Substitutions in a nanobody against S-ribosylhomocysteine lyase

The target is S-ribosylhomocysteine lyase from a Candidatus Bathyarchaeota archaeon.

Target sequence: MQLESFSLDHTKIKAPYVRLSKRVAVPGSSYEISTFDFRLRTPNTELLTPKVTHSLEHLFAVALRAEFEEHQRDLQVLDVSPMGCRTGYYLTVLNPAGALPLSRATEAVRAMLPEALEIRELPGARLEMCGAYREHDFEQAREEIVRLTREEIVSLEKPPLLG

Starting nanobody, numbered sequentially along the chain: QVQLQESGGGVVGPGGSLRLACAFSGRDSRIVFKAWFRQTPGEERDFVAAISEDGDLTSYGDFVEGRFTITRDNAKNTVNLQMNFLKPEDTADYYCAAIVLLRGGTLYTYWGQGTQVTVSS

Co-folded model of the target and the binder:
């Protein structure tokens, strides 16, 4: 058995991109759970800081959900979580089987970025920040999103694999 | 750990109705889907119905043909299956399930103990 992440050659991939990491059928149902890798920084290069990572997690969780609720009501964002390496995020979506090909997921990621810039106050920060508001870096997170809107985010259909 | 307890099974005539309930105790924030399955002896479990934890997304097995309805009662922490127009082929053990999303997109399932439904003339 091979774990999909162990077969990926991280030294040959340039960010930013979206790729399909995994699809798992929900047993017996017409739904599947799709996990996408949204990579913001090229692996083994400059990493996001922990504060920026935390701020972006909140911004993406709100913006991606808004994008799907507005355009695809039969989809549900289950999770937006940072990668341990702080170069990207796993986006986990509950979708009808076949309804969320990688190209559509990439379009949603592209569309959510300007929407995330419209957010004036970090979602959930008020509930978390009774005296702890320094866990975020909202300004640098916004600058990262601005950078991403200026780049072509690739739909990485065939990621390079370790041979 | 989450525990699932089914209730509401029994014996009913063809065309009759039953309402199954699944009570949940314990907590697991990773649950994404709650479902009903059924099983007859010697066969694999068949999917009956599912409802998403955070929304109103539902799915039904083809054999349901509009006869069953899955609902969630957040106040009682239950998931219910209303079964109408029951047929002898609906006779089975019915199992409640909770589907957990693990890190990396792997699924894990909590299962209940099952409740028998028998449809006989």
């Amino acid at each position: 058995m091979q774990l999909e992440s162990f077969s990926l050659d991280h030294t040959k991939i340039k960010a930013p991109y979206v790729r399909l990491s995994k699809r798992v059928a929900v047993p017996g149902s017409s739904y599947e759970i799709s996990t996408f890798d949204f990579r913001l920084r090229t692996p083994n290069t400059e990493l996001l800081t922990p504060k920026v990572t935390h701020s972006l997690e909140h911004l993406f969780a709100v913006a991606l959900r808004a994008e799907f609720e507005e355009h695809q009501r039969d989809l549900q964002v289950l999770d937006v979580s940072p990668m341990g390496c702080r170069t990207g995020y796993y986006l986990t979506v509950l979708n009808p089987a076949g309804a969320l090909p990688l190209s559509r997921a990439t379009e949603a990621v592209r569309a959510m970025l300007p929407e995330a810039l419209e957010i004036r106050e970090l979602p959930g920060a008020r509930l978390e920040m009774c005296g702890a508001y320094r866990e975020h870096d909202f300004e640098q997170a916004r600058e990262e999103i601005v950078r991403l809107t200026r780049e072509e985010i690739v739909s990485l259909e065939k990621p390079p694999l370790l041979g | 750990q989450v525990q699932l307890q089914e209730s509401g099974g029994g014996v009913v005539g063809p065309g009759g109705s039953l309402r199954l309930a699944c009570a949940f105790s314990g907590r697991d924030s990773r649950i994404v889907f709650k479902a009903w399955f059924r099983q007859t002896p010697g066969e694999e479990r068949d999917f009956v119905a599912a409802i998403s934890e955070d929304g109103d997304l539902t799915s039904y097995g083809d054999f349901v043909e509009g006869r069953f309805t899955i609902t969630r009662d957040n106040a009682k922490n239950t998931v219910n299956l209303q079964m109408n127009f029951l047929k002898p082929e609906d006779t089975a053990d019915y199992y409640c399930a909770a589907i957990v999303l693990l890190r990396g997109g792997t699924l894990y399932t909590y299962w209940g103990q099952g409740t028998q439904v028998t449809v006989s003339s």

All the structures and binding effects described here are computed, and none has been measured.

The first mutant carries S59R in the binder's CDR2. The starting design has no reliable placement on the target, so S59 has no contacts to assign. The mutant is inferior by the score. Its placement is just as uncertain, leaving no structural explanation, and the starting design remains the running best.

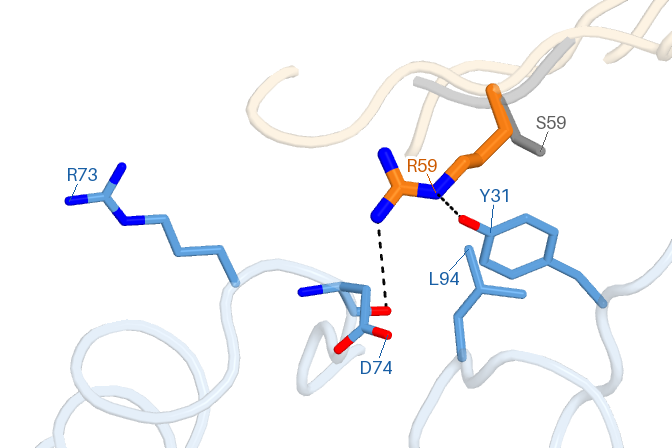
S59R near target Y31, R73, D74 and L94, with the old binder laid onto the new pose, the old side chain in gray, the new one in orange and target residues in blue. In every panel, a dashed line is a polar contact in that particular model; the text counts only contacts that most of the models share.

L107I changes a CDR3 leucine whose partners are likewise unknown. The modelled interaction gets weaker. Isoleucine moves the side chain's branch closer to the backbone, but with neither design convincingly docked, we cannot say why that matters.

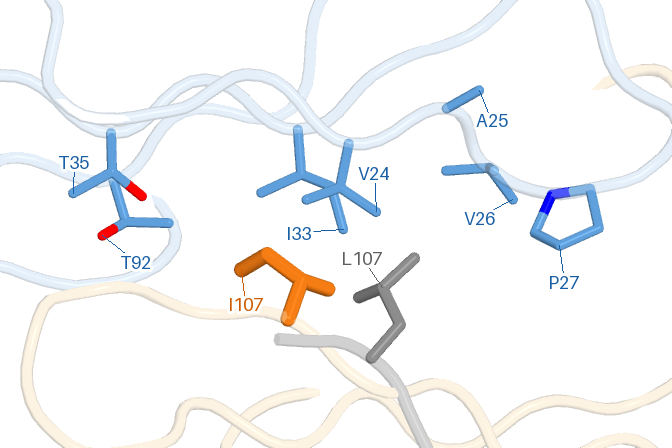
L107I with target V24, A25, V26, P27, I33, T35 and T92.

F33M replaces a phenylalanine in CDR1, again with no assignable contacts. The modelled interaction gets much stronger, and this mutant becomes the running best. The complex now has a credible pose, with M33 resting against target V26, Y31 and L94. These residues offer a hydrophobic surface, and flexible methionine can probably follow its contours where a rigid, wider ring cannot. Without a trustworthy pose for the phenylalanine, that remains an inference.

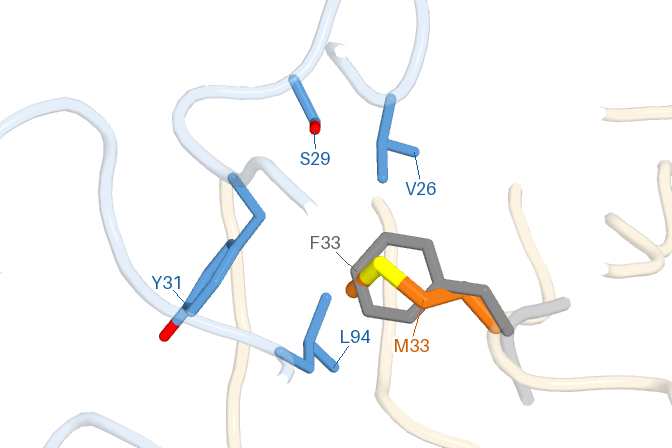
F33M with target V26, S29, Y31 and L94.

With M33 in place, D54N alters a CDR2 aspartate that only grazes target Q76. The score is essentially unchanged, and the running best keeps D54. The asparagine packs against Q76 and hydrogen-bonds to it, while binder L57 picks up target L94. Amides pair readily, but such a bond may do little more than replace bonds to water.

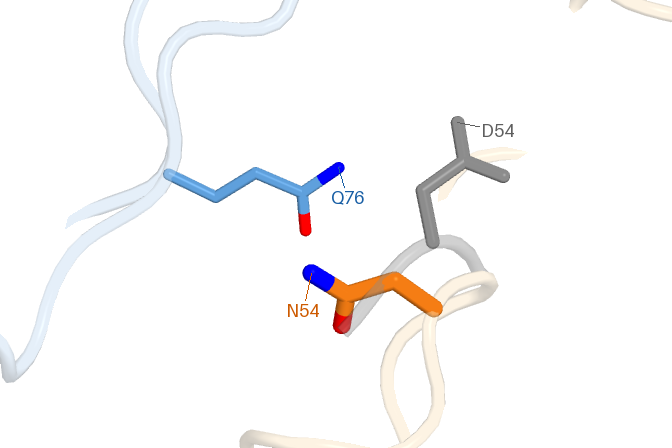
D54N with target Q76.

T58I is also in CDR2, where the threonine makes only glancing contact with target Y31. The modelled interaction holds level, so the substitution is not kept. Isoleucine comes no more firmly against Y31, and its extra hydrophobic surface seems to go unused. Binder L57 again reaches target L94, with no net benefit.

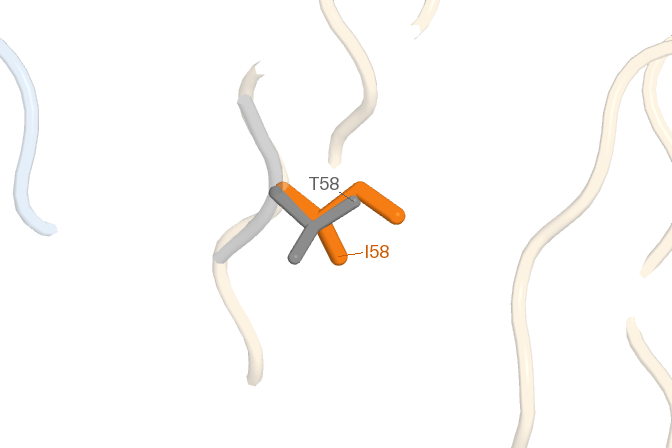
T58I, with no target residue near enough to draw.

L57I changes the neighboring CDR2 leucine, which lies against target Y31, D74 and L75. This mutant is far inferior by the score. The isoleucine keeps Y31 and L75, gives up D74, and meets Q76 and L94. Binder L101 and L107 gain target L78 and I33, respectively, but binder M33 comes off Y31, and binder S59 loses both its packing on target S29 and its hydrogen bond to the target S30 backbone. Since the two side chains are isomers, shape is the likely cause: branching next to the backbone appears to change how the binder sits.

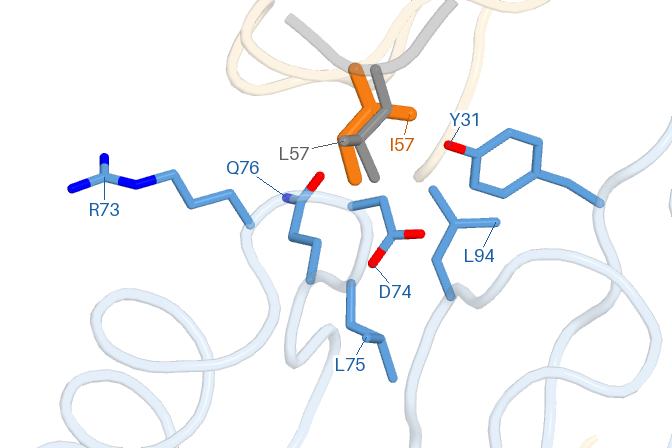
L57I with target Y31, R73, D74, L75, Q76 and L94.

Back in CDR3, L107T replaces a leucine that, in the running best, covers target V24 and V26. The modelled interaction gets much weaker. Threonine merely brushes target V24, A25, P27 and I33. Binder F37 and I99 gain target G28 and V26, respectively, while binder S59 slips off target S29. A short, partly polar side chain is probably a poor cover for the valines.

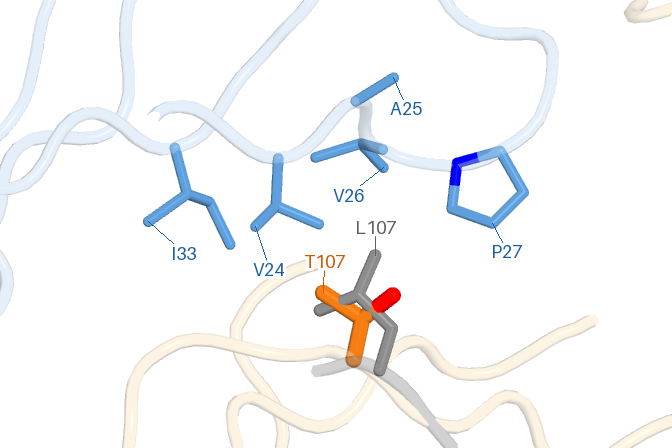
L107T with target V24, A25, V26, P27 and I33.

L107I is now made on the M33 background, where the leucine has those same valine contacts. The mutant is inferior by the score, and L107 stays. Isoleucine holds target V24 but trades V26 for P27, and binder L101 gains target L78 and T92. The smaller penalty than with threonine suggests that keeping a sizeable hydrophobic side chain preserves much of what leucine provides.

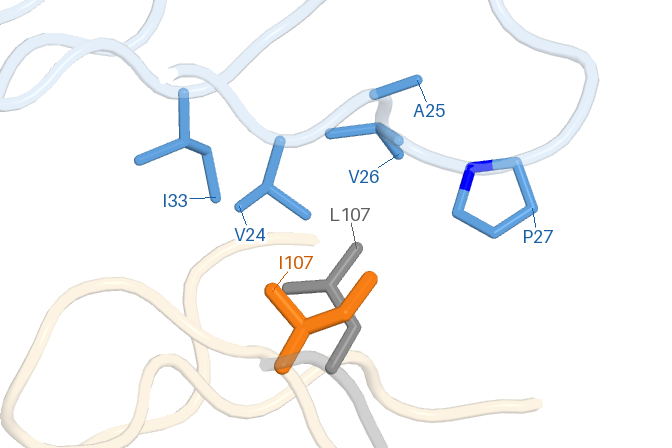
L107I with target V24, A25, V26, P27 and I33.

D56R reverses the charge of a CDR2 residue that has no consistent contact with the target. The modelled interaction gets stronger, and the running best now carries both F33M and D56R. Arginine hydrogen-bonds to the backbone of target R73 and L75. New packing also appears between binder V32 and target I33, binder D54 and target Q76, and binder L57 and target L94. Arginine has the reach and the donor groups to engage backbone carbonyls, which aspartate cannot do, so it plausibly anchors CDR2 to this loop. Removing a negative charge near target D74 may help as well, although no salt bridge is seen.

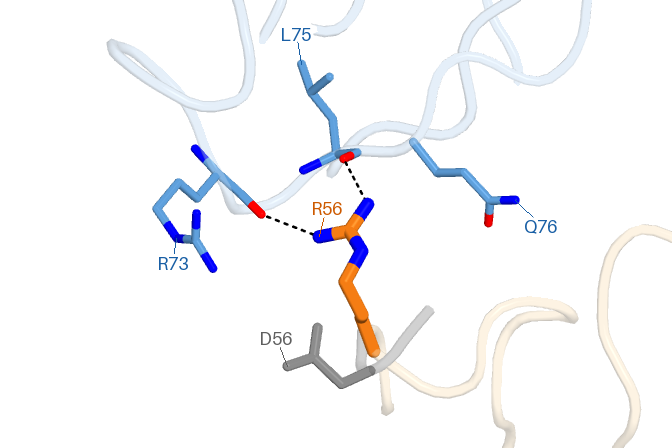
D56R with target R73, L75 and Q76.

On this background, E53T shortens a CDR2 glutamate that just skims target Q76. The score hardly moves, and E53 is retained. Threonine makes a hydrogen bond to Q76, but as with D54N, bonding to this glutamine brings no predicted gain.

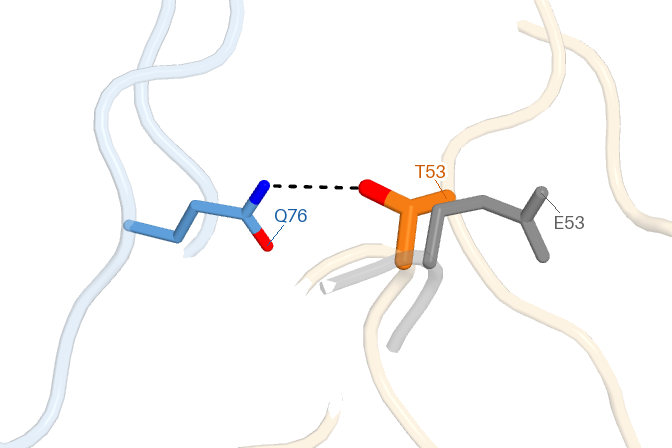
E53T with target Q76.

L107I comes up again, now alongside R56, with the leucine still on target V24 and V26. This time the modelled interaction is about the same, and the running best is unchanged. Isoleucine once more contacts V24 and P27, so its own contacts do not explain why the earlier penalty disappears. Perhaps a better anchored CDR2 makes the complex more tolerant of small differences in CDR3.

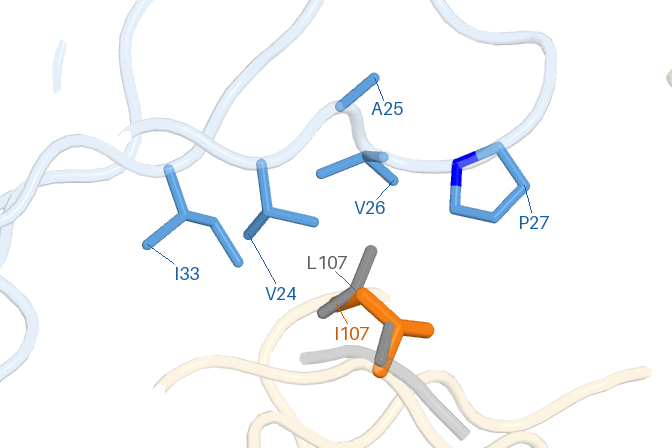
L107I with target V24, A25, V26, P27 and I33.

L57W puts tryptophan in place of the CDR2 leucine, which now sits against target Y31, D74, L75 and L94. The modelled interaction gets far weaker. The binder no longer docks with any confidence, so there are no new contacts to read. The indole may simply be too large for a space that suits leucine.

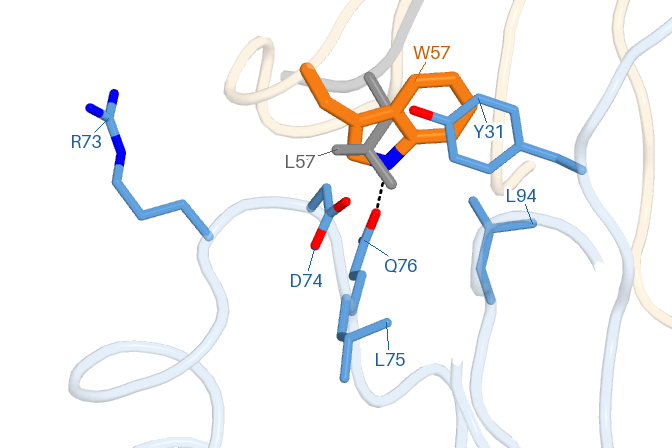
L57W with target Y31, R73, D74, L75, Q76 and L94.

L57R puts a long, charged side chain in place of that same leucine. By the score, the mutant is greatly inferior. R57 packs against target Y31, D74 and Q76, without reaching L94, and hydrogen-bonds to the backbone of target R73 and L75. Binder R56 loses those very bonds, and binder V32 leaves target I33. The new arginine seems only to take over its neighbor's role, at the cost of the leucine's hydrophobic fit.

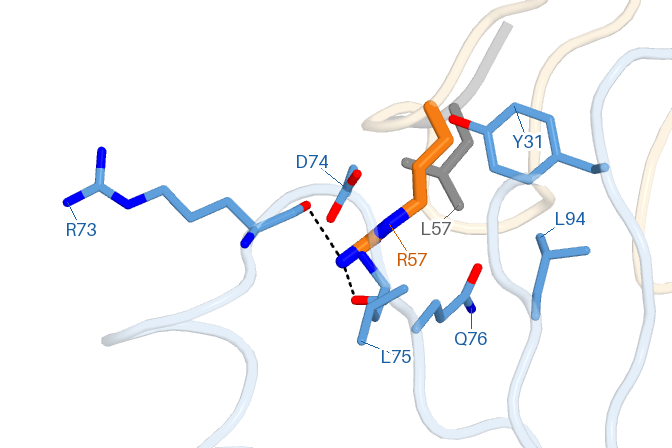
L57R with target Y31, R73, D74, L75, Q76 and L94.

D54H changes the CDR2 aspartate, which in the running best now packs against target Q76. The modelled interaction gets weaker. Histidine keeps that contact, but binder R56 loses its bonds to the target R73 and L75 backbone, and binder V32 loses target I33. Asparagine was tolerated here, albeit before R56 was present, so the ring's bulk may be what disturbs the loop. The aspartate could also help to orient R56.

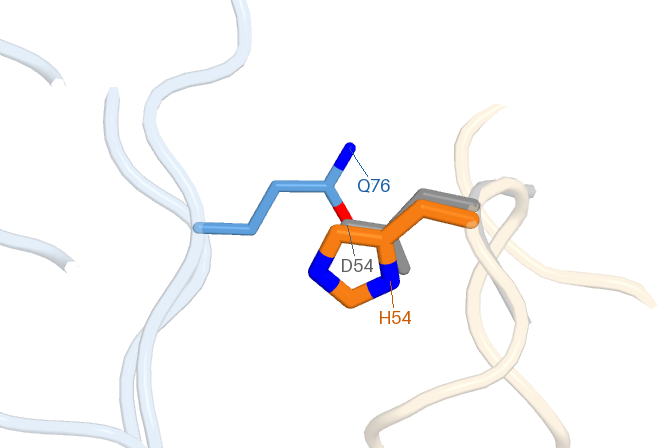
D54H with target Q76.

G105E adds a side chain to a CDR3 glycine that lightly touches target K22 and V24. The score shows no real difference, and glycine stays. Glutamate makes only faint contact with target Q2, E4, K22 and V24. One might expect it to pair with the lysine, but no salt bridge forms, and the position probably remains largely in solvent.

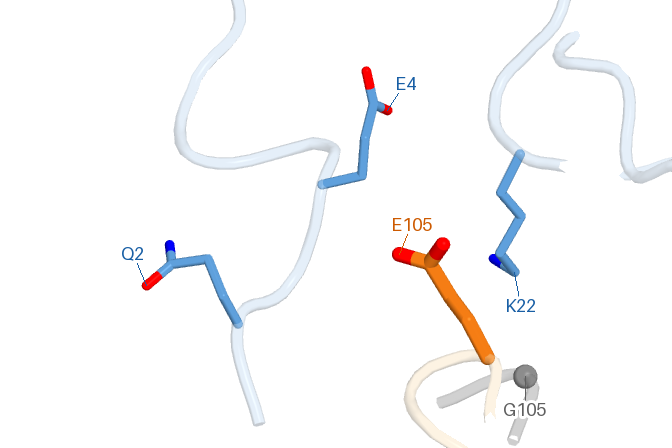
G105E with target Q2, E4 and K22.

L57F offers an aromatic ring to the site where the CDR2 leucine meets target Y31, D74, L75 and L94. The modelled interaction weakens sharply. Phenylalanine keeps Y31, D74 and L94 but exchanges L75 for Q76. Although binder L101 gains target T92, binder R56 loses its bond to the target R73 backbone, and binder V32 and D54 come away from target I33 and Q76, respectively. Like the other replacements that dock, it lies toward Q76 and disrupts contacts elsewhere, which suggests that this site needs leucine's particular shape as well as its hydrophobicity.

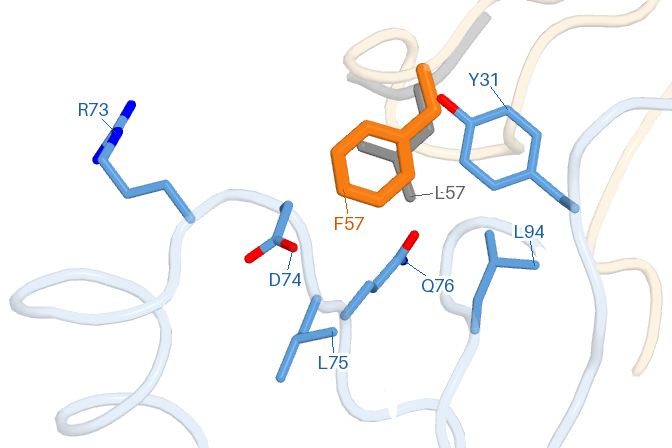
L57F with target Y31, R73, D74, L75, Q76 and L94.

T106Q lengthens a CDR3 threonine that sits at the edge of contact with target K22. The modelled interaction is neither stronger nor weaker, and the substitution is not carried forward. Glutamine engages K22 no more closely, as one would expect at the rim of an interface.

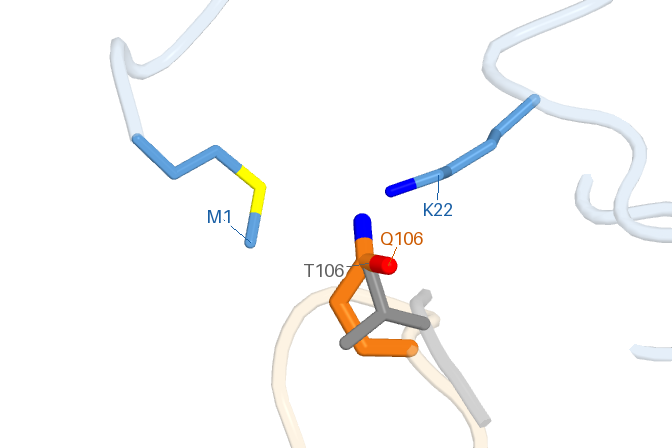
T106Q with target M1 and K22.

The best design overall is the starting nanobody with F33M and D56R. It is far superior to the start by the score, and its interface is predicted with confidence.

Final sequence: QVQLQESGGGVVGPGGSLRLACAFSGRDSRIVMKAWFRQTPGEERDFVAAISEDGRLTSYGDFVEGRFTITRDNAKNTVNLQMNFLKPEDTADYYCAAIVLLRGGTLYTYWGQGTQVTVSS

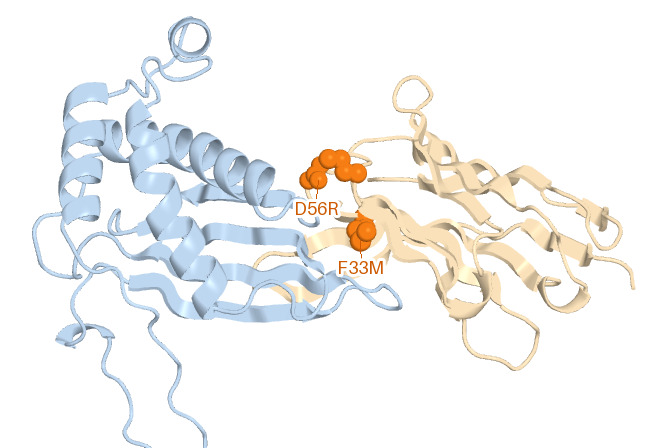
The whole final complex, with the target in pale blue, the binder in pale orange and the side chains that differ from the start as orange spheres.

For this target, the predictions favor well-fitted aliphatic side chains over the strand residues V24, I33, L78 and L94 and the neighboring V26 and Y31. Binder position 33 does best with flexible methionine, against target V26, Y31 and L94. Position 57 calls for leucine, against target Y31, D74, L75 and L94. Position 107 needs a sizeable hydrophobic residue over target V24, with leucine the safer choice and isoleucine tolerated once R56 is present. The main polar anchor is arginine at binder position 56, bonded to the backbone of target R73 and L75.

Around these, binder V32 and L101 cover target I33, with V32 also on L78, and binder I99 lies on target V26. Framework F47 rests on target G28 and S29, and binder S59 packs on target S29 and Y31 while hydrogen-bonding to S30. The mutants say little about which side chains are best at these supporting positions.

The predictions argue against isoleucine, aromatic rings or arginine at binder position 57, threonine at 107, and histidine at 54, where it appears to unsettle the R56 anchor. Extra hydrogen bonds to target Q76, and the substitutions tried at the peripheral binder positions 58, 105 and 106, bring no computed advantage.